A site where acidic and basic side chains surround a small nonpolar patch poses a mixed chemical problem: a binder has to cover the patch while accommodating charges of both signs. Here the target was a bacterial four helix bundle protein, and the binder was an antibody Fv. All structures and binding outcomes were computed, and none was checked by experiment.

Target: MEENFQFDFEKLKVYQFALDLIDEIFEIYKKLPREYKYSLGDNLLRASLSIANNLAEGSGKRSRIERGRYYRTSSDSTRECISIFNVLKRQKLLEEEKYTELRRDGREITSMIRGLIDSL

Starting design: VH: QVQLQESGPGLVKPSQTLSLTCSFSGFSISSNDSREGWIRQPSGKGLEWLAHITADDNENYNPSLKSRLTISKDTSKNQVSLKITSVTAADTAVYFCAHDDLFEDYEYYWGQGTLVTVSS VL: DIQMTQSTSSLSASVGDRVTITCRASQSITYLVNWYQQKPGKAVKLLIYYYLLLQSGVPSRFSGSGSGTDYTLTISSLQQEDFATYFCQQYNRRRETFGQGTKLEIK

The predicted pose of the binder on its target:
Amino acid sequence: MEENFQFDFEKLKVYQFALDLIDEIFEIYKKLPREYKYSLGDNLLRASLSIANNLAEGSGKRSRIERGRYYRTSSDSTRECISIFNVLKRQKLLEEEKYTELRRDGREITSMIRGLIDSL
Amino acid sequence: QVQLQESGPGLVKPSQTLSLTCSFSGFSISSNDSREGWIRQPSGKGLEWLAHITADDNENYNPSLKSRLTISKDTSKNQVSLKITSVTAADTAVYFCAHDDLFEDYEYYWGQGTLVTVSS
Amino acid sequence: DIQMTQSTSSLSASVGDRVTITCRASQSITYLVNWYQQKPGKAVKLLIYYYLLLQSGVPSRFSGSGSGTDYTLTISSLQQEDFATYFCQQYNRRRETFGQGTKLEIK
């Protein structure tokens, strides 16, 4: 018998978008030259995972103030990813079209998180 | 309550530009966390996604049609428009507008559709 | 780019049958998968969202399941009003893709 249980945060559209972004970030990580992988690459992975993890943890809080704090941390982590993409582009490790798409993704995710915070 | 109404020309001659407008009520298209877009269905065929525009003005297009499509919004009229240039008989379809609330209600709202015929 | 394939374009069944409609993604996708019903001349109706959640007002005989690349819509006991065309849809942070549709005809 298949298990159909879903945690509340898994049903958030922004959480699913974050997971999809993390998948793409992992592909970027795999392609990074060794001299960037264990510094910039590791920072990018950590920041991207933080987007999803703070949404998940925030959704479990009962207090609106605590929930908002975690959601703001998720938004901050999204901005950190954007900053790292800027560095990768300057080092010619991201193509212009991909960079532009990733910036648009970050903008949409932060907008969706702001909507979550405003709904508290 | 959310309502969507398509408006289009009915008949368009080949090589002309097809223009469609969707009017929304029950919410503001300038709000965070939503997408408004267009889907079409040729007679007896499946659904084909064309484009959507986000609350933060990101425009995303079906790659196979991107060169011919322009989506735009007019927040003062609460309307989203689609233009398709250089139409042919292959563009004959029922055109639907759609609204996707990315954060709250898990619903993907559809208009009733408007038939556009491309004929000499 | 992600493609959604409904390999069966037409399916015949009798009232009371259990019917399964399958949708296959060209790669692993998130769970943002919807199922729609469309009757001729009618608006598209959302049945299932988030691959398994039933939309309000939809009879409990409809259910969804899936993981990875394979997603299914099931009608546990087909009723006369269920003949229609059924579409899957996935969407992600950038784009949306529909399956080709499966027309369900009642014998």

Numbering is sequential along each chain. Binder residues are marked VH or VL, and unmarked residues are the target's. Each variant was built on the template, the best design up to that point, and compared with it.

## VH L102→D

VH L102, in CDR-H3, rested against K13, F17 and M112. The aspartate variant was predicted to be a worse binder than the template. It could not be placed reliably, but a charge probably suited this largely nonpolar patch poorly.

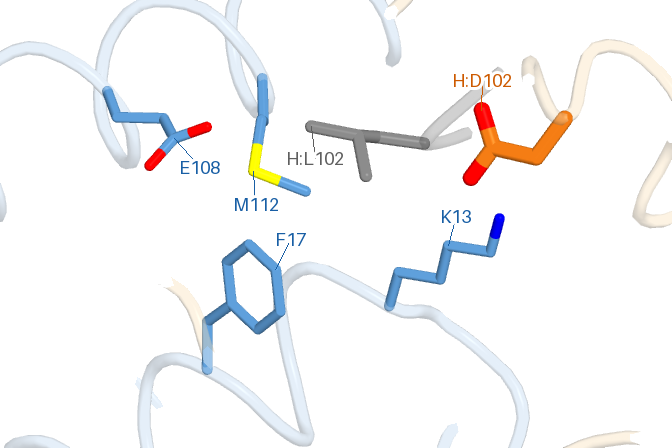
VH L102→D laid onto the earlier pose, with the old side chain gray, the new one orange, and target K13, F17, E108 and M112 blue. The close-ups each come from a single predicted structure, whose polar contacts are dashed; the text goes by what most predictions agree on, which may be fewer bonds.

## VL R94→K

In CDR-L3, VL R94 formed salt bridges with E24, E101 and D105. Lysine pushed predicted binding downward. No dependable pose emerged, though its single amine may have been unable to span three carboxylates as the broad guanidinium group had.

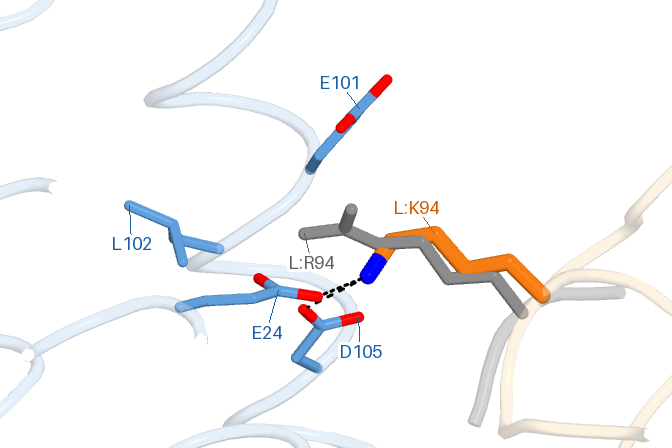
VL R94→K with target E24, E101 and D105.

## VL Y91→E

VL Y91, also in CDR-L3, only grazed K13 and F17. According to the model, glutamate decreased binding. The variant's placement was uncertain, so contacts could not explain the loss.

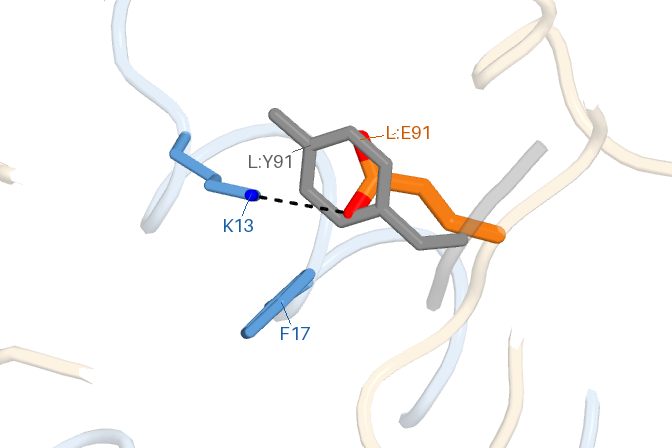
VL Y91→E with target K13 and F17.

## VH D56→N

VH D56, in CDR-H2, lay against R107 and hydrogen-bonded to the E108 backbone. Asparagine gave a far better predicted binder, which became the template.

VH N56 stayed against R107, made a backbone hydrogen bond with it, and also bonded to S111. An amide can donate hydrogen bonds as well as accept them, which likely suited this spot. The gain came although VH R35 lost its salt bridge to E108.

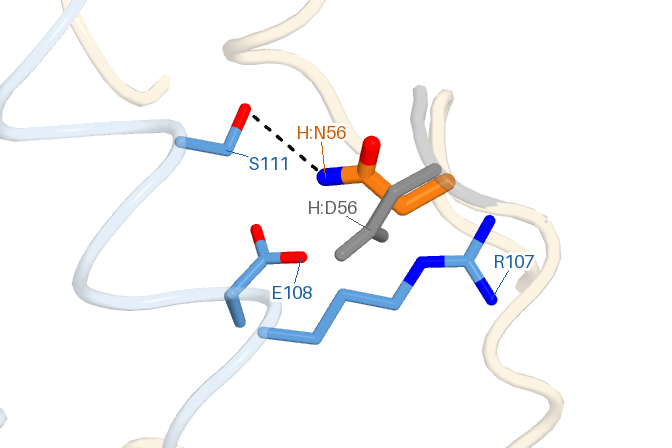
VH D56→N with target R107, E108 and S111.

## VH N58→E and VH D100→A

VH N58 in CDR-H2 touched R104 and bonded to its backbone, while VH D100 in CDR-H3 formed a salt bridge with K13. Modelled binding was severely impaired, and no trustworthy pose was found. Removing a charge partner of K13 was a plausible cause, but neither substitution was tested alone.

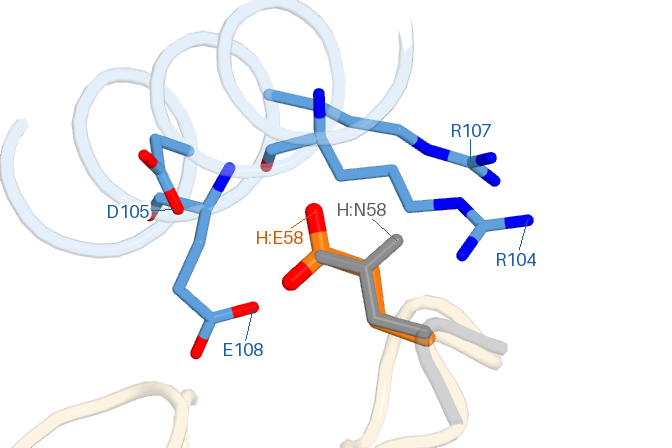
VH N58→E laid onto the earlier pose, with target R104, D105, R107 and E108.

## VH L102→N

In this template, VH L102 contacted K13 and M112. The prediction was that taking on asparagine would weaken binding. VH N102 kept only the K13 contact. New hydrogen bonds elsewhere, to R104 and Q16, apparently did not repay the lost nonpolar contact with M112.

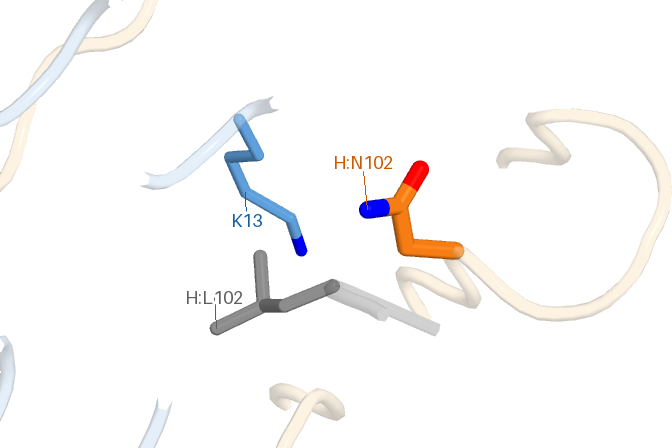
VH L102→N with target K13, the old binder laid onto the new pose.

## VH D33→A and VH N58→D

VH D33 in CDR-H1 had no steady partner, and VH N58 still touched R104 and bonded to its backbone. This variant was computed to bind better than the template, and both substitutions were carried forward.

VH A33 settled against S111 and M112, VH D58 formed salt bridges with R104 and R107, and VH R35 regained E108. Either the small nonpolar contact or the charge pairing could have helped, and their shares were not separated.

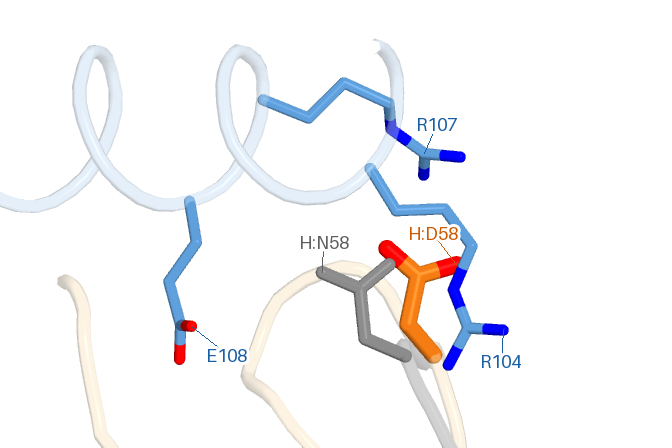
VH N58→D with target R104, R107 and E108.

## VH N32→T and VH L102→S

VH N32 in CDR-H1 lay on G115, and VH L102 now covered F17, E108 and M112. Together, the substitutions drove predicted binding down.

VH T32 bonded to the backbones of S111 and G115, but VH S102 reached only K13, and VH R35 came close to that lysine's like charge. Uncovering the nonpolar patch would fit the earlier losses at VH 102, although the threonine may have contributed.

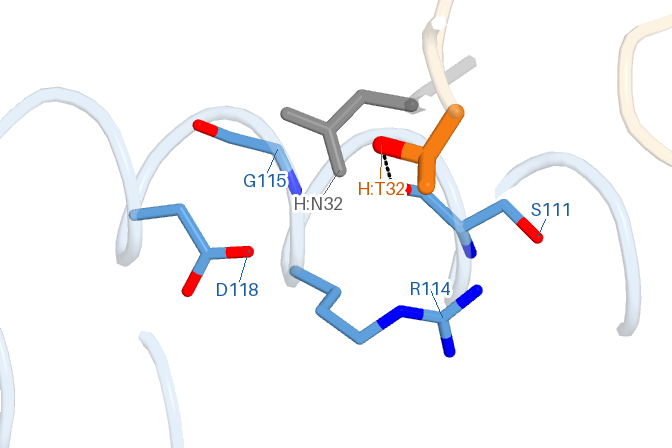
VH N32→T with target S111, R114, G115 and D118.

## VL N92→K

VL N92 in CDR-L3 made only marginal contact with F17 and D20. In the model, lysine reduced binding. It gained salt bridges to D20 and D23, but VL L32 slipped off K13 and Q16, VH D105 lost its bridge to K11, and VL R93 approached the positive K98. These disturbances seemed to outweigh the new pairs.

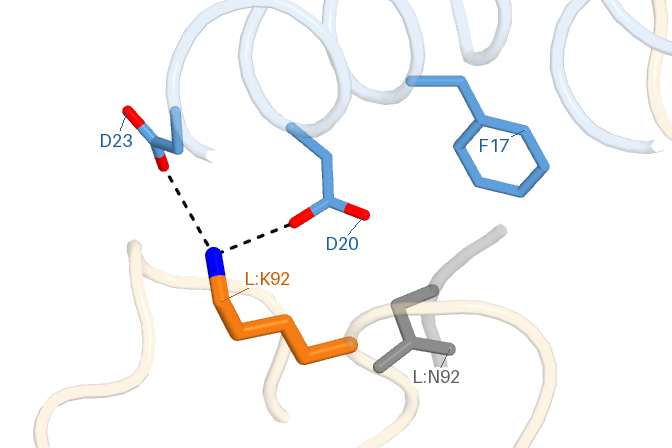
VL N92→K with target F17, D20 and D23.

## VL L52→S

VL L52 in CDR-L2 leaned on N4, in a target loop. Serine brought essentially no change in predicted binding, and the template kept its leucine. A hydrogen bond to Q6 replaced the packing, apparently an even trade at the edge of the site.

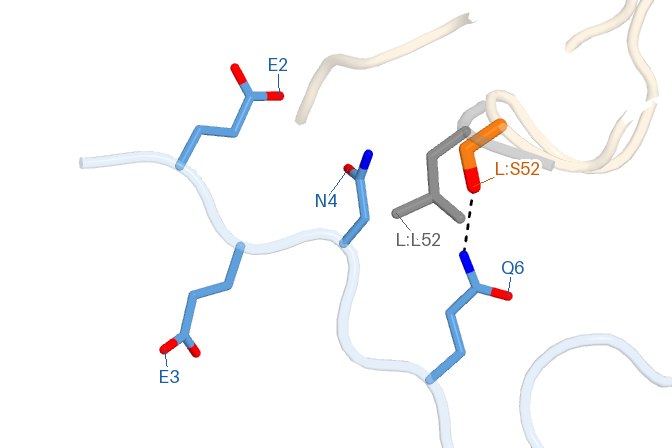
VL L52→S with target N4 and Q6.

## VH N60→D and VL R94→Q

VH N60 in CDR-H2 had no lasting contact, whereas VL R94 bridged E24, E101 and D105. Computed binding was greatly impaired.

VH D60 paired with R104. VL Q94 touched E101 and hydrogen-bonded to D105, but all the arginine's salt bridges were gone. That loss was the likelier cause, given that even lysine had fallen short there.

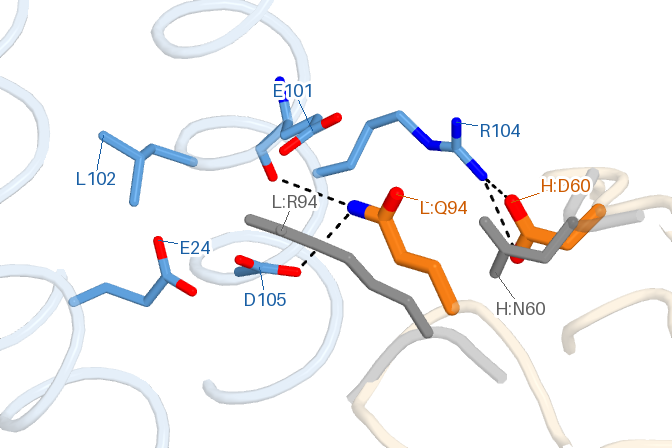
VL R94→Q and VH N60→D with target E24, E101, R104 and D105.

## VH D58→Y and VL Y91→E

VH D58 paired with R104 and R107, and VL Y91 by now sat against K13 and F17. Adopting both substitutions was predicted to cost binding.

VH Y58 lay along both arginines without balancing their charge. VL E91 gained a salt bridge to K13, while VH D101 lost its backbone hydrogen bond to that residue. The glutamate had already been unfavorable alone, so the tyrosine's effect remained unclear.

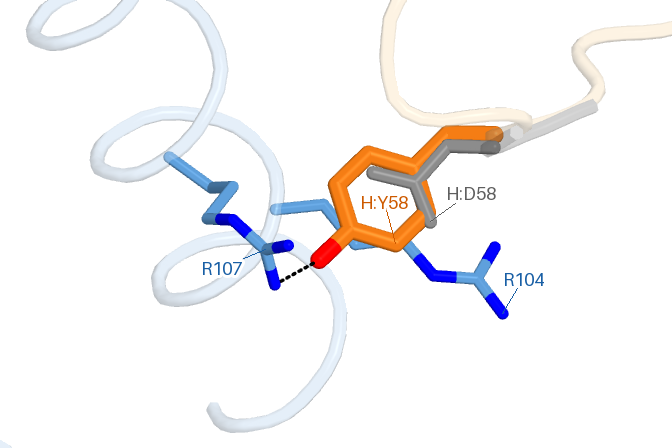
VH D58→Y with target R104 and R107.

## VH L102→F and VL Y51→W

VH L102 contacted F17, E108 and M112, and VL Y51 in CDR-L2 just brushed E3. The variant was modelled as a poorer binder than the template.

VH F102 met K13, F17 and M112, and VL W51 rested on Q6, but neighboring contacts were lost, including VH A33 with S111. The larger rings may have shifted the fit, though neither could be blamed individually.

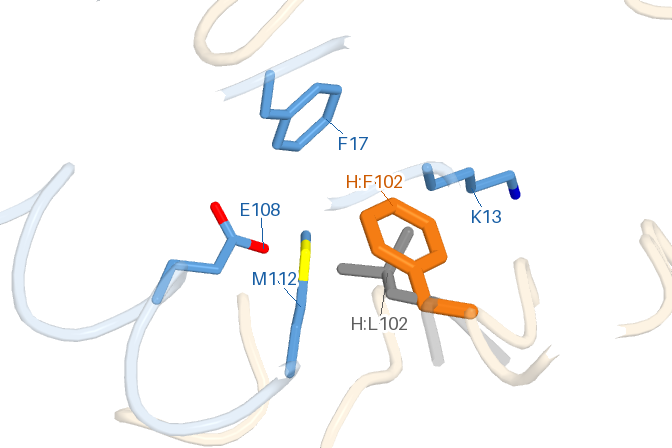
VH L102→F with target K13, F17, E108 and M112.

## VH R35→L and VL L53→I

VH R35 in CDR-H1 lay against F17 and paired with E108, while VL L53 in CDR-L2 touched K11. These substitutions sent predicted binding sharply downward.

VL I53 kept K11 and added Q6, but VH L35 left F17 and scarcely reached E108. Losing the arginine's reach and charge was the more plausible explanation, though it was not isolated.

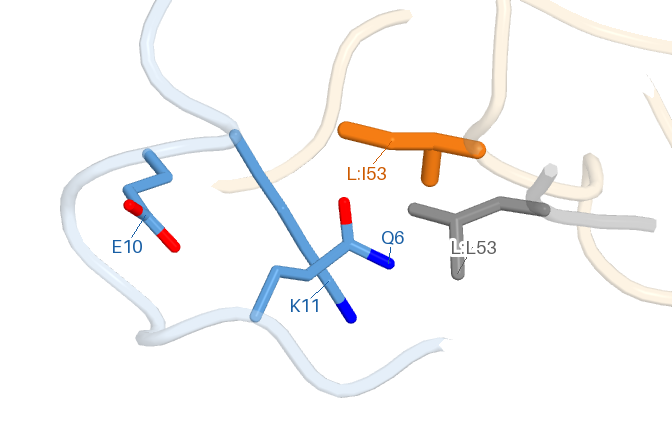
VL L53→I with target Q6, E10 and K11.

## VH F103→V

VH F103 in CDR-H3 contacted only G115 in this template. According to the model, valine increased binding, and the variant became the template.

VH V103 touched both G115 and L116, suggesting that a compact, branched side chain fitted this helix surface better. Nearby, VH D105 exchanged its salt bridge with K11 for a backbone hydrogen bond to K13.

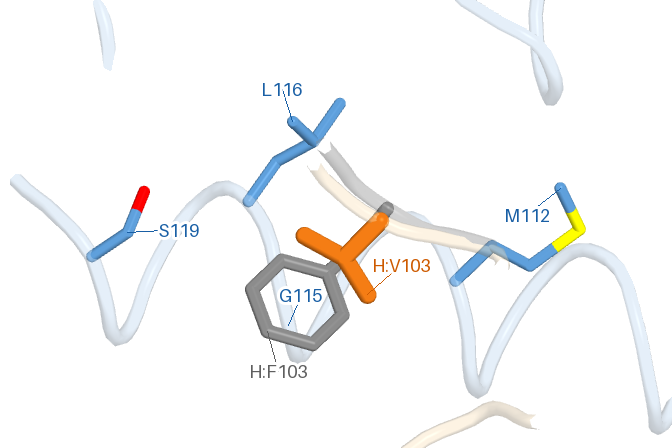
VH F103→V with target M112, G115, L116 and S119.

## VH A33→M and VL L32→E

VH A33 sat against S111 and M112, and VL L32 in CDR-L1 against K13, Q16 and F17. The result was a far worse predicted binder, with no reliable pose. Crowding by methionine or burial of glutamate beside F17 could have been responsible, but both remained conjecture.

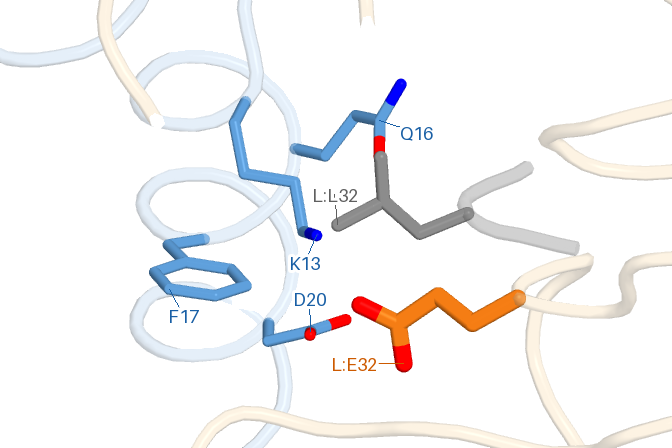
VL L32→E with target K13, Q16, F17 and D20.

## The final design and the target's preferences

The best design carried VH D33→A, VH D56→N, VH N58→D and VH F103→V, with VL unchanged. It was predicted to bind far better than the starting design, through a confidently modelled interface.

Final design: VH: QVQLQESGPGLVKPSQTLSLTCSFSGFSISSNASREGWIRQPSGKGLEWLAHITANDDENYNPSLKSRLTISKDTSKNQVSLKITSVTAADTAVYFCAHDDLVEDYEYYWGQGTLVTVSS VL: DIQMTQSTSSLSASVGDRVTITCRASQSITYLVNWYQQKPGKAVKLLIYYYLLLQSGVPSRFSGSGSGTDYTLTISSLQQEDFATYFCQQYNRRRETFGQGTKLEIK

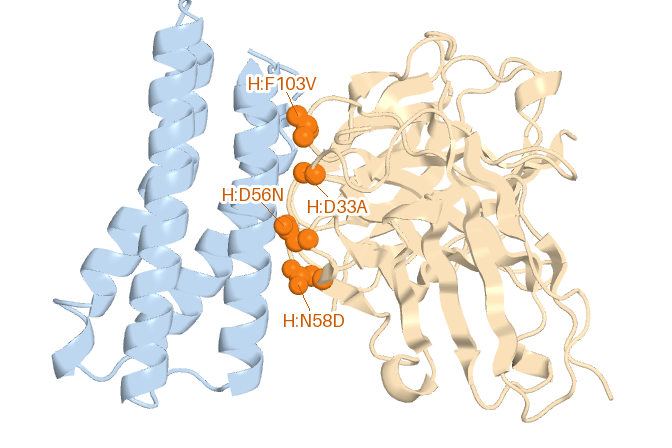
The final complex, with the target pale blue, the binder pale orange, and side chains that differ from the start as orange spheres.

Over the nonpolar surface, the predictions favored small or medium aliphatic side chains: leucine at VH 102 on F17 and M112, and valine at VH 103 on G115 and L116. Alanine at VH 33 and leucine at VL 32 fitted this pattern, though both were tested only in pairs. Beside R107 and S111, a neutral amide at VH 56 gave the largest predicted gain.

Around that surface, the favored design matched the target's charges. VL R94 served E24, E101 and D105, VH R35 served E108, and aspartates at VH 58 and VH 100 met the R104/R107 pair and K13, respectively. VL R93 and VL Y50 made extensive contacts but were never varied, while VL 52 tolerated serine.

The predictions argued against polar residues at VH 102, glutamate at VL 91, and replacing the bridging arginines, even with lysine at VL 94. They also gave no support to adding bulk or new salt bridges where these displaced established contacts.